The target is a small bacterial protein containing a DUF2283 domain. Its binding site lies across several beta strands, with His4, Tyr6 and Tyr13 offering rings to pack against and Asp34 and Asp45 forming an acidic patch. A loop running from Leu17 to Ser21 borders the strands.

Target sequence: MKFHYYPETDSLYISLLDQPSVDSQEVADGIVLDFDAAGRLVGLDIDHASQTVDLSRLEASSLPIASLSLARDAAA

The binder is a nanobody, which starts as: QVQLQESGGGLVQAGGSLRLSCTTSGFTFDLEIMSWFRQAPGEEREFVGAIYVSDGNTDYADSVKGRFTISRDNAKNTFYLQMNSLKTEDTAVYYCAATELVTVPPDRRKRYGYWGQGTQVTVSS

Residues are numbered sequentially along each chain, not by an antibody scheme. All structures and binding effects here are computed, not measured.

The starting nanobody engages mostly through its CDR3 loop, with Tyr52 of CDR2 resting on target Pro20. Each step mutates the working design, meaning the best one so far.

## Step 1: Charge reversal at 108

Tyr52Phe/Val102Gln/Arg108Glu/Lys110Asn sharply reduces predicted binding. In the starting design, Arg108 forms salt bridges with target Asp34 and Asp45, while Val102 lies against target Asp18, Gln19 and Pro20. The variant has no reliable pose. Glutamate facing two aspartates is a plausible cause, though the other mutations may contribute.

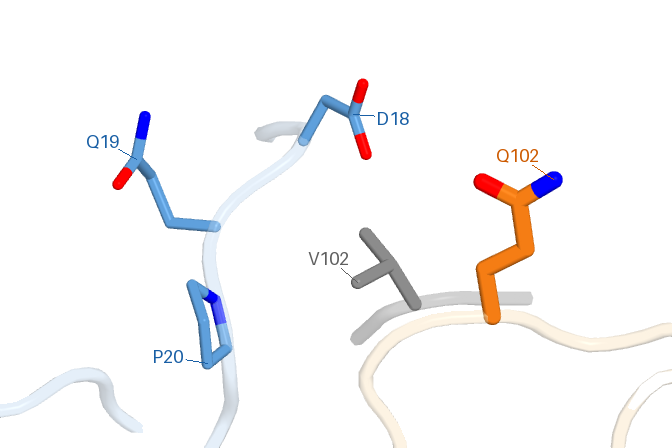
Val102Gln beside target Asp18, Gln19 and Pro20, with the old side chain in gray, the new one in orange and target residues in blue. The close-ups each come from a single predicted structure, whose polar contacts are dashed; some don't hold up in repeat predictions, and the text doesn't count them.

## Step 2: Arginine in CDR2

With Ser54Arg/Leu101Ile/Thr103Ser/Arg111Lys, predicted binding is improved, and all four mutations enter the working design. Ser54 had no steady partner, whereas Arg54 forms a salt bridge with target Asp18, although binder Glu32 now also sits near that acid. Ile101 packs against target Tyr13 as well as His4.

Ser103 gives up threonine's packing on target Tyr13 but keeps the hydrogen bonds to Tyr13, Ser15 and Ser21. Lys111 preserves arginine's links to target Ser11 and Asp45 and adds a backbone hydrogen bond to Tyr6. No single mutation can be credited.

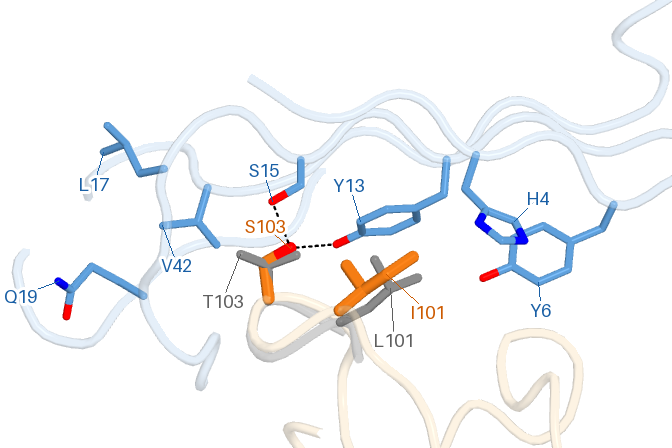
Thr103Ser and Leu101Ile with target His4, Tyr13, Ser15 and Val42.

## Step 3: Larger side chains at 101 and 103

Leu31Ile/Ile101Phe/Ser103Asn/Lys110Arg is expected to hurt. Phe101 extends its packing to target Lys2 and Ser15, and Asn103 gains hydrogen bonds to the backbone of target Leu17 and Val42. However, position 103 loses its hydrogen bonds to target Tyr13, which may outweigh those gains. Position 31 still lacks a steady contact, and 110 stays on target Thr9.

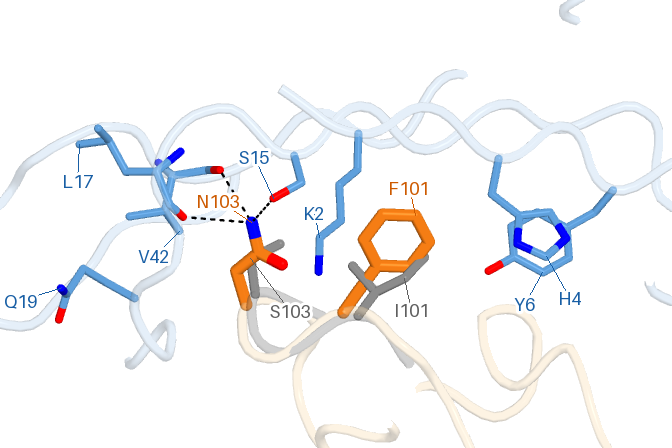
Ser103Asn and Ile101Phe with target Lys2, His4, Ser15, Leu17 and Val42.

## Step 4: Two reversions

Ser103Thr/Lys111Arg reduces predicted binding. Thr103 regains its packing on target Tyr13, but position 111 loses the backbone hydrogen bond to target Tyr6, and binder Lys110 slips off target Thr9. This suggests that at least one of Ser103 and Lys111 contributes to the gain in step 2.

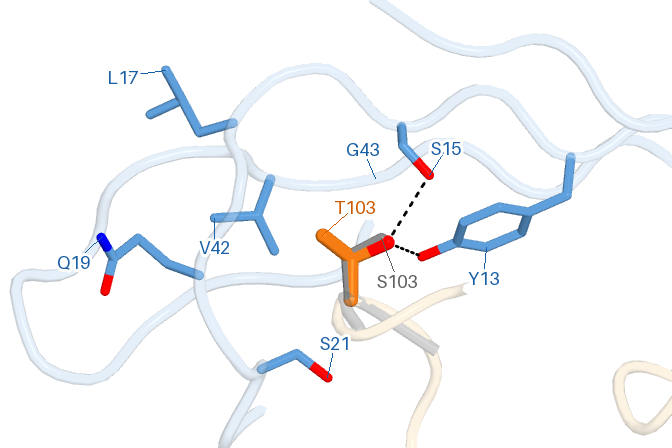
Ser103Thr among target Tyr13, Ser15, Ser21 and Val42.

## Step 5: A ring at 103

Predicted binding falls steeply with Ile101Arg/Val102Leu/Ser103Phe/Arg108Asn. No convincing complex emerges, so any explanation rests on the old contacts. Phenylalanine cannot make serine's side-chain hydrogen bonds, and neutral asparagine cannot replace the salt bridges to target Asp34 and Asp45.

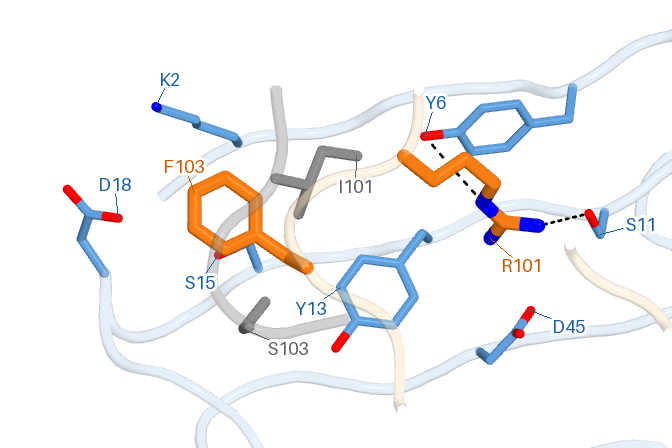
Ser103Phe and Ile101Arg with target Lys2, Tyr6, Tyr13 and Ser15.

## Step 6: Two glutamates

Arg54Thr/Val102Thr/Ser103Glu/Lys110Glu is expected to hurt badly. The binder cannot be placed with confidence. The mutations remove the arginine that pairs with target Asp18 and bring negative charge toward an already acidic site, which could well be repulsive.

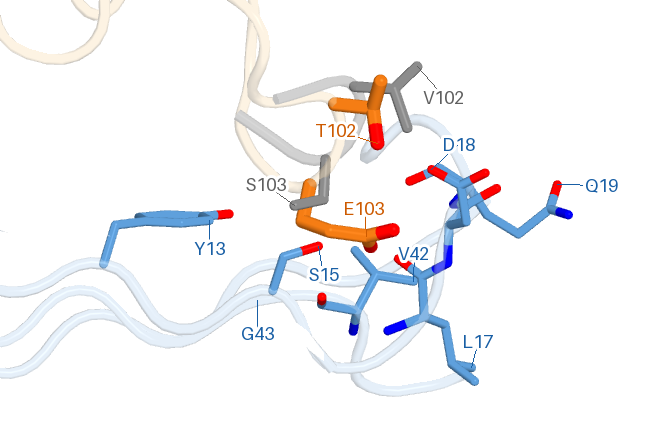
Ser103Glu and Val102Thr, laid onto the earlier design's pose, with target Tyr13, Ser15, Asp18 and Gln19.

## Step 7: Two glycines

With Arg54Ser/Glu100Asp/Ser103Gly/Val104Gly, predicted binding is greatly reduced, and the pose is uncertain. In the working design, Ser103 hydrogen-bonds to target Tyr13 and Val104 packs against it. Glycines remove both side chains and probably loosen the loop, while target Asp18 again loses its arginine partner.

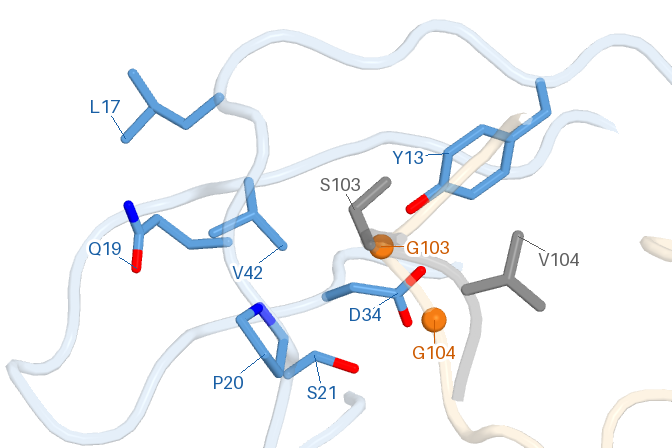
Ser103Gly and Val104Gly near target Tyr13, Ser21, Asp34 and Val42.

## Step 8: Aspartate at 103

Ser103Asp/Pro105Gln/Arg108Tyr/Lys111Gly causes a large drop in predicted binding. There is no dependable structure to inspect, but both positive residues that pair with target Asp45 are gone. So is the proline that rests on target Asp34, and a new acid occupies the middle of the interface.

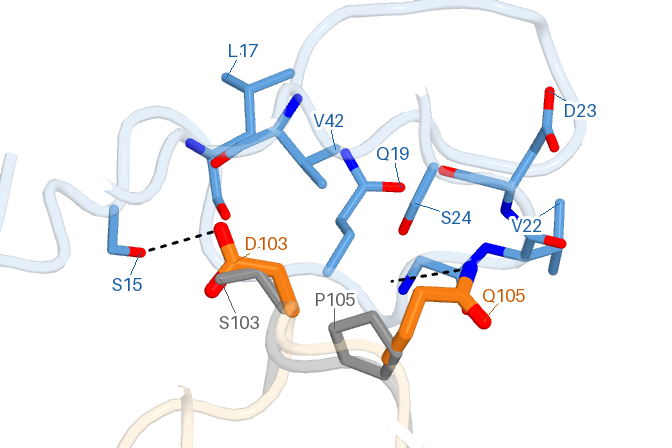
Ser103Asp and Pro105Gln with target Ser15, Ser21, Ser24 and Val42.

## Step 9: Proline at 103

Val102Ile/Ser103Pro/Arg108Lys/Lys111Leu strongly reduces predicted binding and leaves the pose unresolved. Ser103 uses both backbone and side chain to hydrogen-bond with the target, and proline has neither a backbone NH nor a hydroxyl. That may be costly, as may losing the salt bridge from Lys111 to target Asp45.

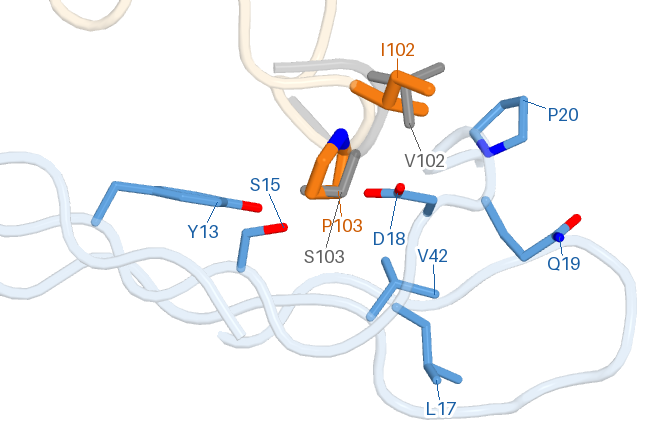
Ser103Pro and Val102Ile with target Tyr13, Ser15, Asp18 and Pro20.

## Step 10: Neighbors 101 and 102

Ile101Phe/Val102Pro is expected to hurt. Phe101 again spreads onto target Lys2 and Ser15, and binder Val104 gains a backbone hydrogen bond to target Tyr13. Pro102, however, touches only target Asp18, abandoning Gln19 and Pro20. Either that loss or a poor fit of the phenyl ring could be responsible.

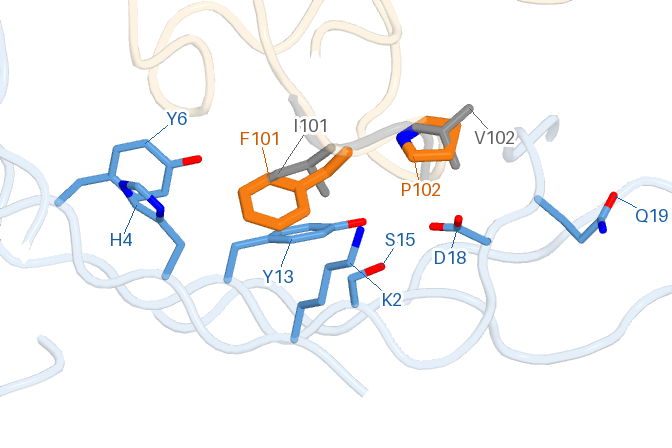
Ile101Phe and Val102Pro beside target Lys2, His4, Tyr13 and Asp18.

## Step 11: Histidine at 111

Predicted binding is much reduced by Val102Thr/Arg108Lys/Lys110Gln/Lys111His. Lys108 holds none of arginine's contacts, and Gln110 only grazes the target. His111 still packs against target Tyr6 and Tyr13 but offers Asp45 a hydrogen bond instead of a salt bridge. A new hydrogen bond from Thr102 to target Asp18 apparently cannot compensate.

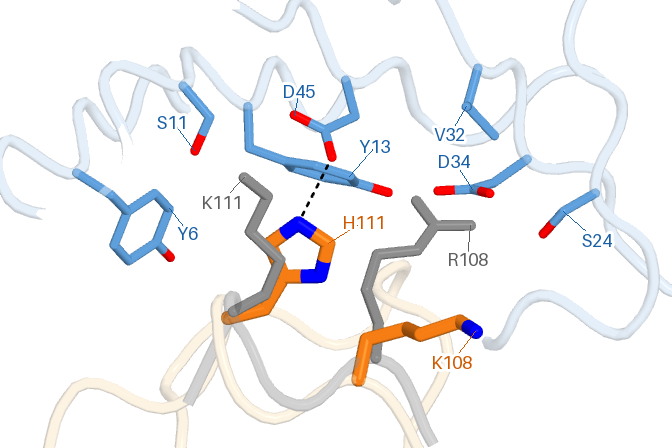
Lys111His and Arg108Lys with target Tyr6, Tyr13, Asp34 and Asp45.

## Step 12: Rearranging the positive charges

Ile101Leu/Arg108Lys/Lys110Arg/Lys111Ser reduces predicted binding. Lys108 reaches target Asp45 but not Asp34 or Ser24, and Ser111 keeps only the backbone bond to target Tyr6. Leu101 adds contact with target Lys2. Arg110 forms new salt bridges with target Asp45 and Asp47, which may explain why the loss is smaller than in step 11.

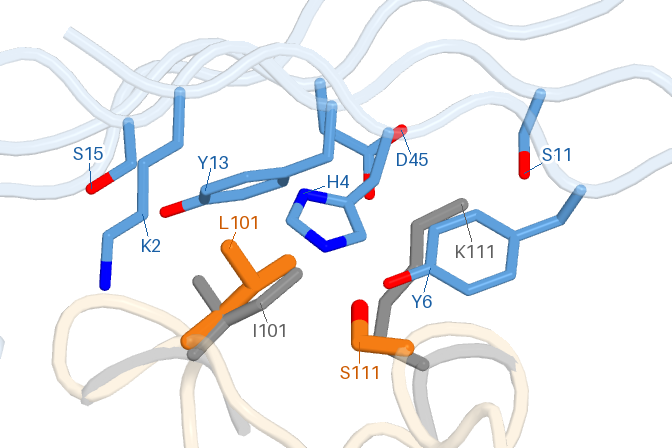
Ile101Leu and Lys111Ser with target His4, Tyr6, Tyr13 and Asp45.

## Step 13: Methionine at 108

Ile101Val/Arg108Met is expected to hurt a great deal. Val101 retains the packing on target His4 and Tyr13, whereas Met108 merely brushes target Asp45. Methionine is long but uncharged, so the lost salt bridges and the lost hydrogen bond to target Ser24 are the likelier cause.

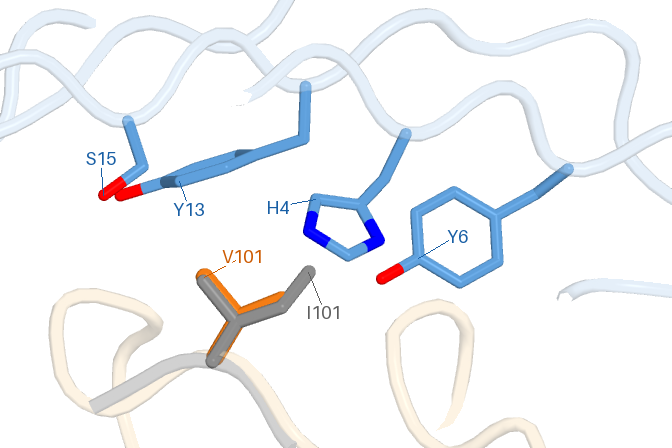
Ile101Val beside target His4, Tyr6, Tyr13 and Ser15.

## Step 14: Two leucines

Thr99Leu/Val102Leu improves predicted binding, and both mutations join the working design. Leu102 touches the same target residues as valine, namely Asp18, Gln19 and Pro20, and position 99 has no steady target contact before or after. The contacts therefore do not explain the gain. A snugger fit at 102 or a better supported CDR3 is possible.

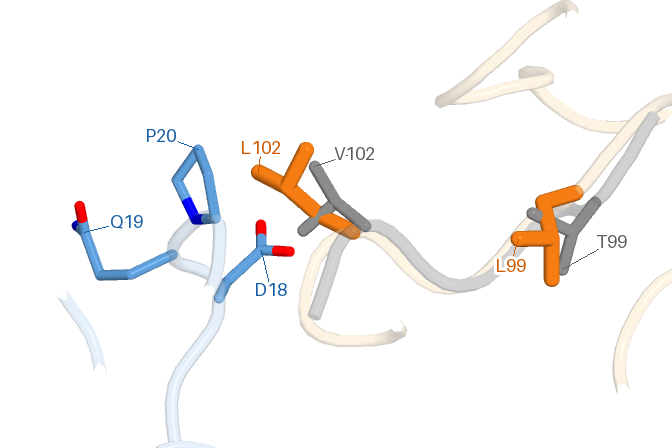
Val102Leu and Thr99Leu with target Asp18, Gln19 and Pro20.

## Step 15: Position 108 and the periphery

With Phe29Leu/Glu100Leu/Arg108Lys/Gly113Ser, predicted binding drops sharply, and no trustworthy pose remains. Of the four original residues, only Arg108 makes firm target contacts, and lysine fails to reproduce them fully in steps 11 and 12. The other mutations might also disturb the binder's loops.

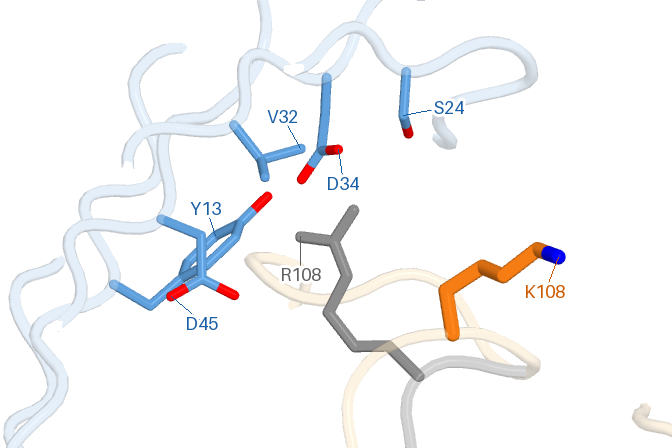
Arg108Lys, laid onto the earlier design's pose, near target Ser24, Asp34 and Asp45.

## Step 16: Neutral residues at 108 and 111

Arg108Tyr/Lys111Leu greatly reduces predicted binding. The variant's placement is uncertain, but the two mutations remove all of the working design's salt bridges to target Asp34 and Asp45. Aromatic and aliphatic bulk seems a poor substitute for charge at this patch.

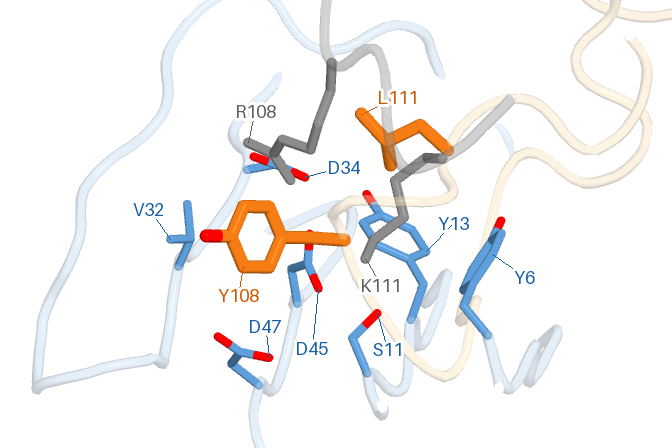
Lys111Leu and Arg108Tyr, laid onto the earlier design's pose, with target Tyr6, Tyr13, Asp34 and Asp45.

## Step 17: Neighbors 100 and 101

Glu100Asp/Ile101Phe is expected to hurt severely. In the working design, Glu100 only skims target Lys2 and His4, while Ile101 sits against His4 and Tyr13. With no reliable new pose, the size of the loss is unexplained. Phe101 has now accompanied three setbacks, though never as the sole mutation.

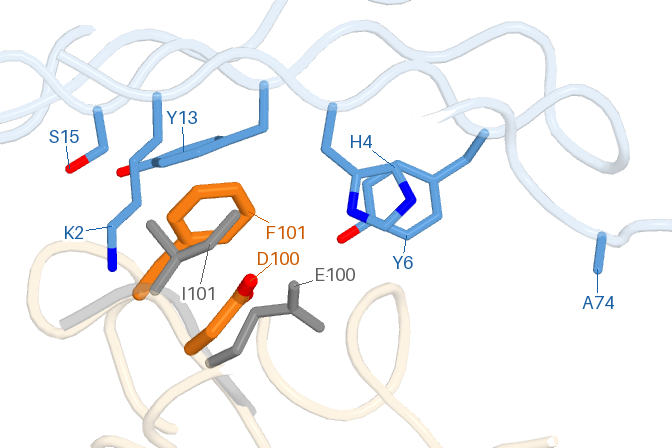
Ile101Phe and Glu100Asp with target Lys2, His4, Tyr13 and Ser15.

## Step 18: Four reversions

Arg54Ser/Ile101Leu/Leu102Val/Lys111Arg leaves predicted binding far lower. Ser54 loses the salt bridge to target Asp18. Arg111 gains one to target Asp47 but gives up the backbone bond to Tyr6 and its packing on Tyr13 and Asp45. Positions 101 and 102 keep their partners, with Leu101 also reaching target Lys2. The result supports the four replaced residues as a group.

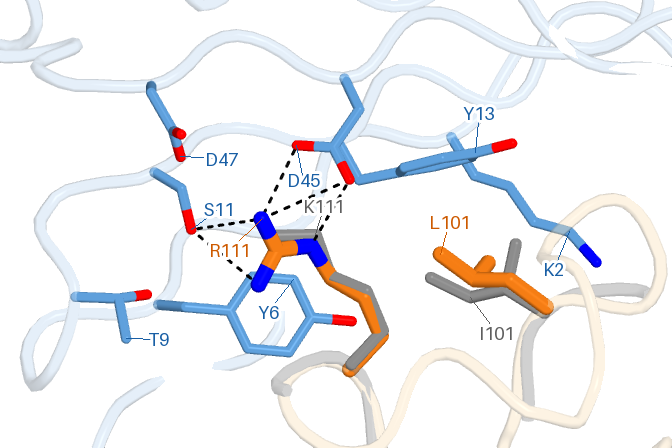
Lys111Arg and Ile101Leu with target Lys2, Tyr6, Tyr13, Asp45 and Asp47.

## Step 19: Charge reversal in CDR1

Glu32Lys/Val53Leu/Arg109Ala/Lys110Thr is expected to help, and all four mutations are kept. Replacing binder Glu32 removes a negative charge near target Asp18, and binder Arg54 adds a hydrogen bond to that aspartate's backbone. This may account for the gain, even though Lys32 now lies near the similarly charged target Lys2. Thr110 keeps the packing on target Thr9, and positions 53 and 109 still have no steady contact. None of the four is tested alone.

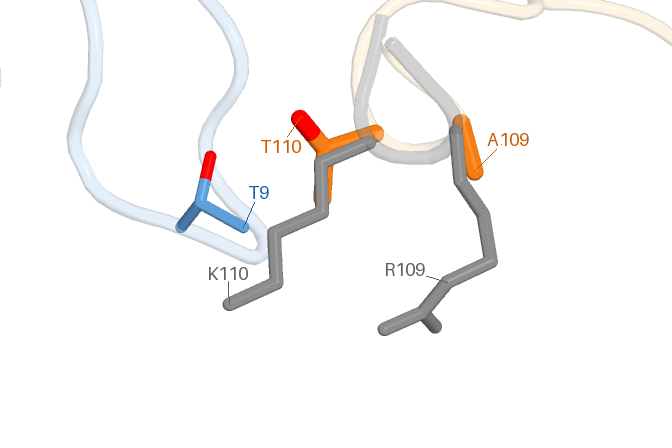
Lys110Thr and Arg109Ala with target Thr9.

## The resulting design

The best design overall comes from step 19, and its predicted binding is greatly improved over the start, with a confidently modelled interface. It carries Glu32Lys/Val53Leu/Ser54Arg/Thr99Leu/Leu101Ile/Val102Leu/Thr103Ser/Arg109Ala/Lys110Thr/Arg111Lys.

Final sequence: QVQLQESGGGLVQAGGSLRLSCTTSGFTFDLKIMSWFRQAPGEEREFVGAIYLRDGNTDYADSVKGRFTISRDNAKNTFYLQMNSLKTEDTAVYYCAALEILSVPPDRATKYGYWGQGTQVTVSS

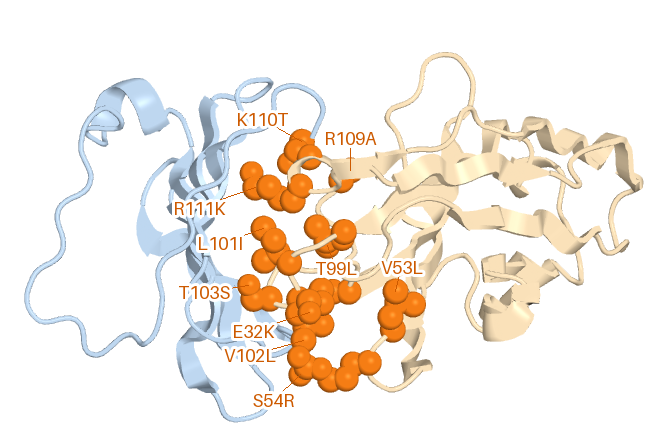
The whole final complex, with the target in pale blue, the binder in pale orange and side chains that differ from the start as orange spheres.

## What this target wants

The predictions favor a CDR3 that brings well-placed positive charge to the target's acidic patch. Arginine at 108 spans target Asp34 and Asp45 and reaches Ser24, and every variant that replaces it fares worse, even with lysine. At 111 the preference is for lysine, which pairs with target Asp45 while lying against Tyr6 and Tyr13.

At 103 they favor a small serine, hydrogen-bonded to target Tyr13, Ser15 and Ser21. Aliphatic side chains suit its neighbors: Ile101 on target His4 and Tyr13, and Leu102 on the target loop from Asp18 to Pro20. Binder Tyr52, Val104 and Pro105 supply further packing. Near target Asp18, the favored arrangement is arginine at binder position 54 and no acid at 32.

The predictions argue against neutralizing 108 or 111, adding acids that face the site, putting phenylalanine at 101, or placing a bulky residue, glycine or proline at 103. Because every step changes several residues, these preferences are inferred from patterns across variants.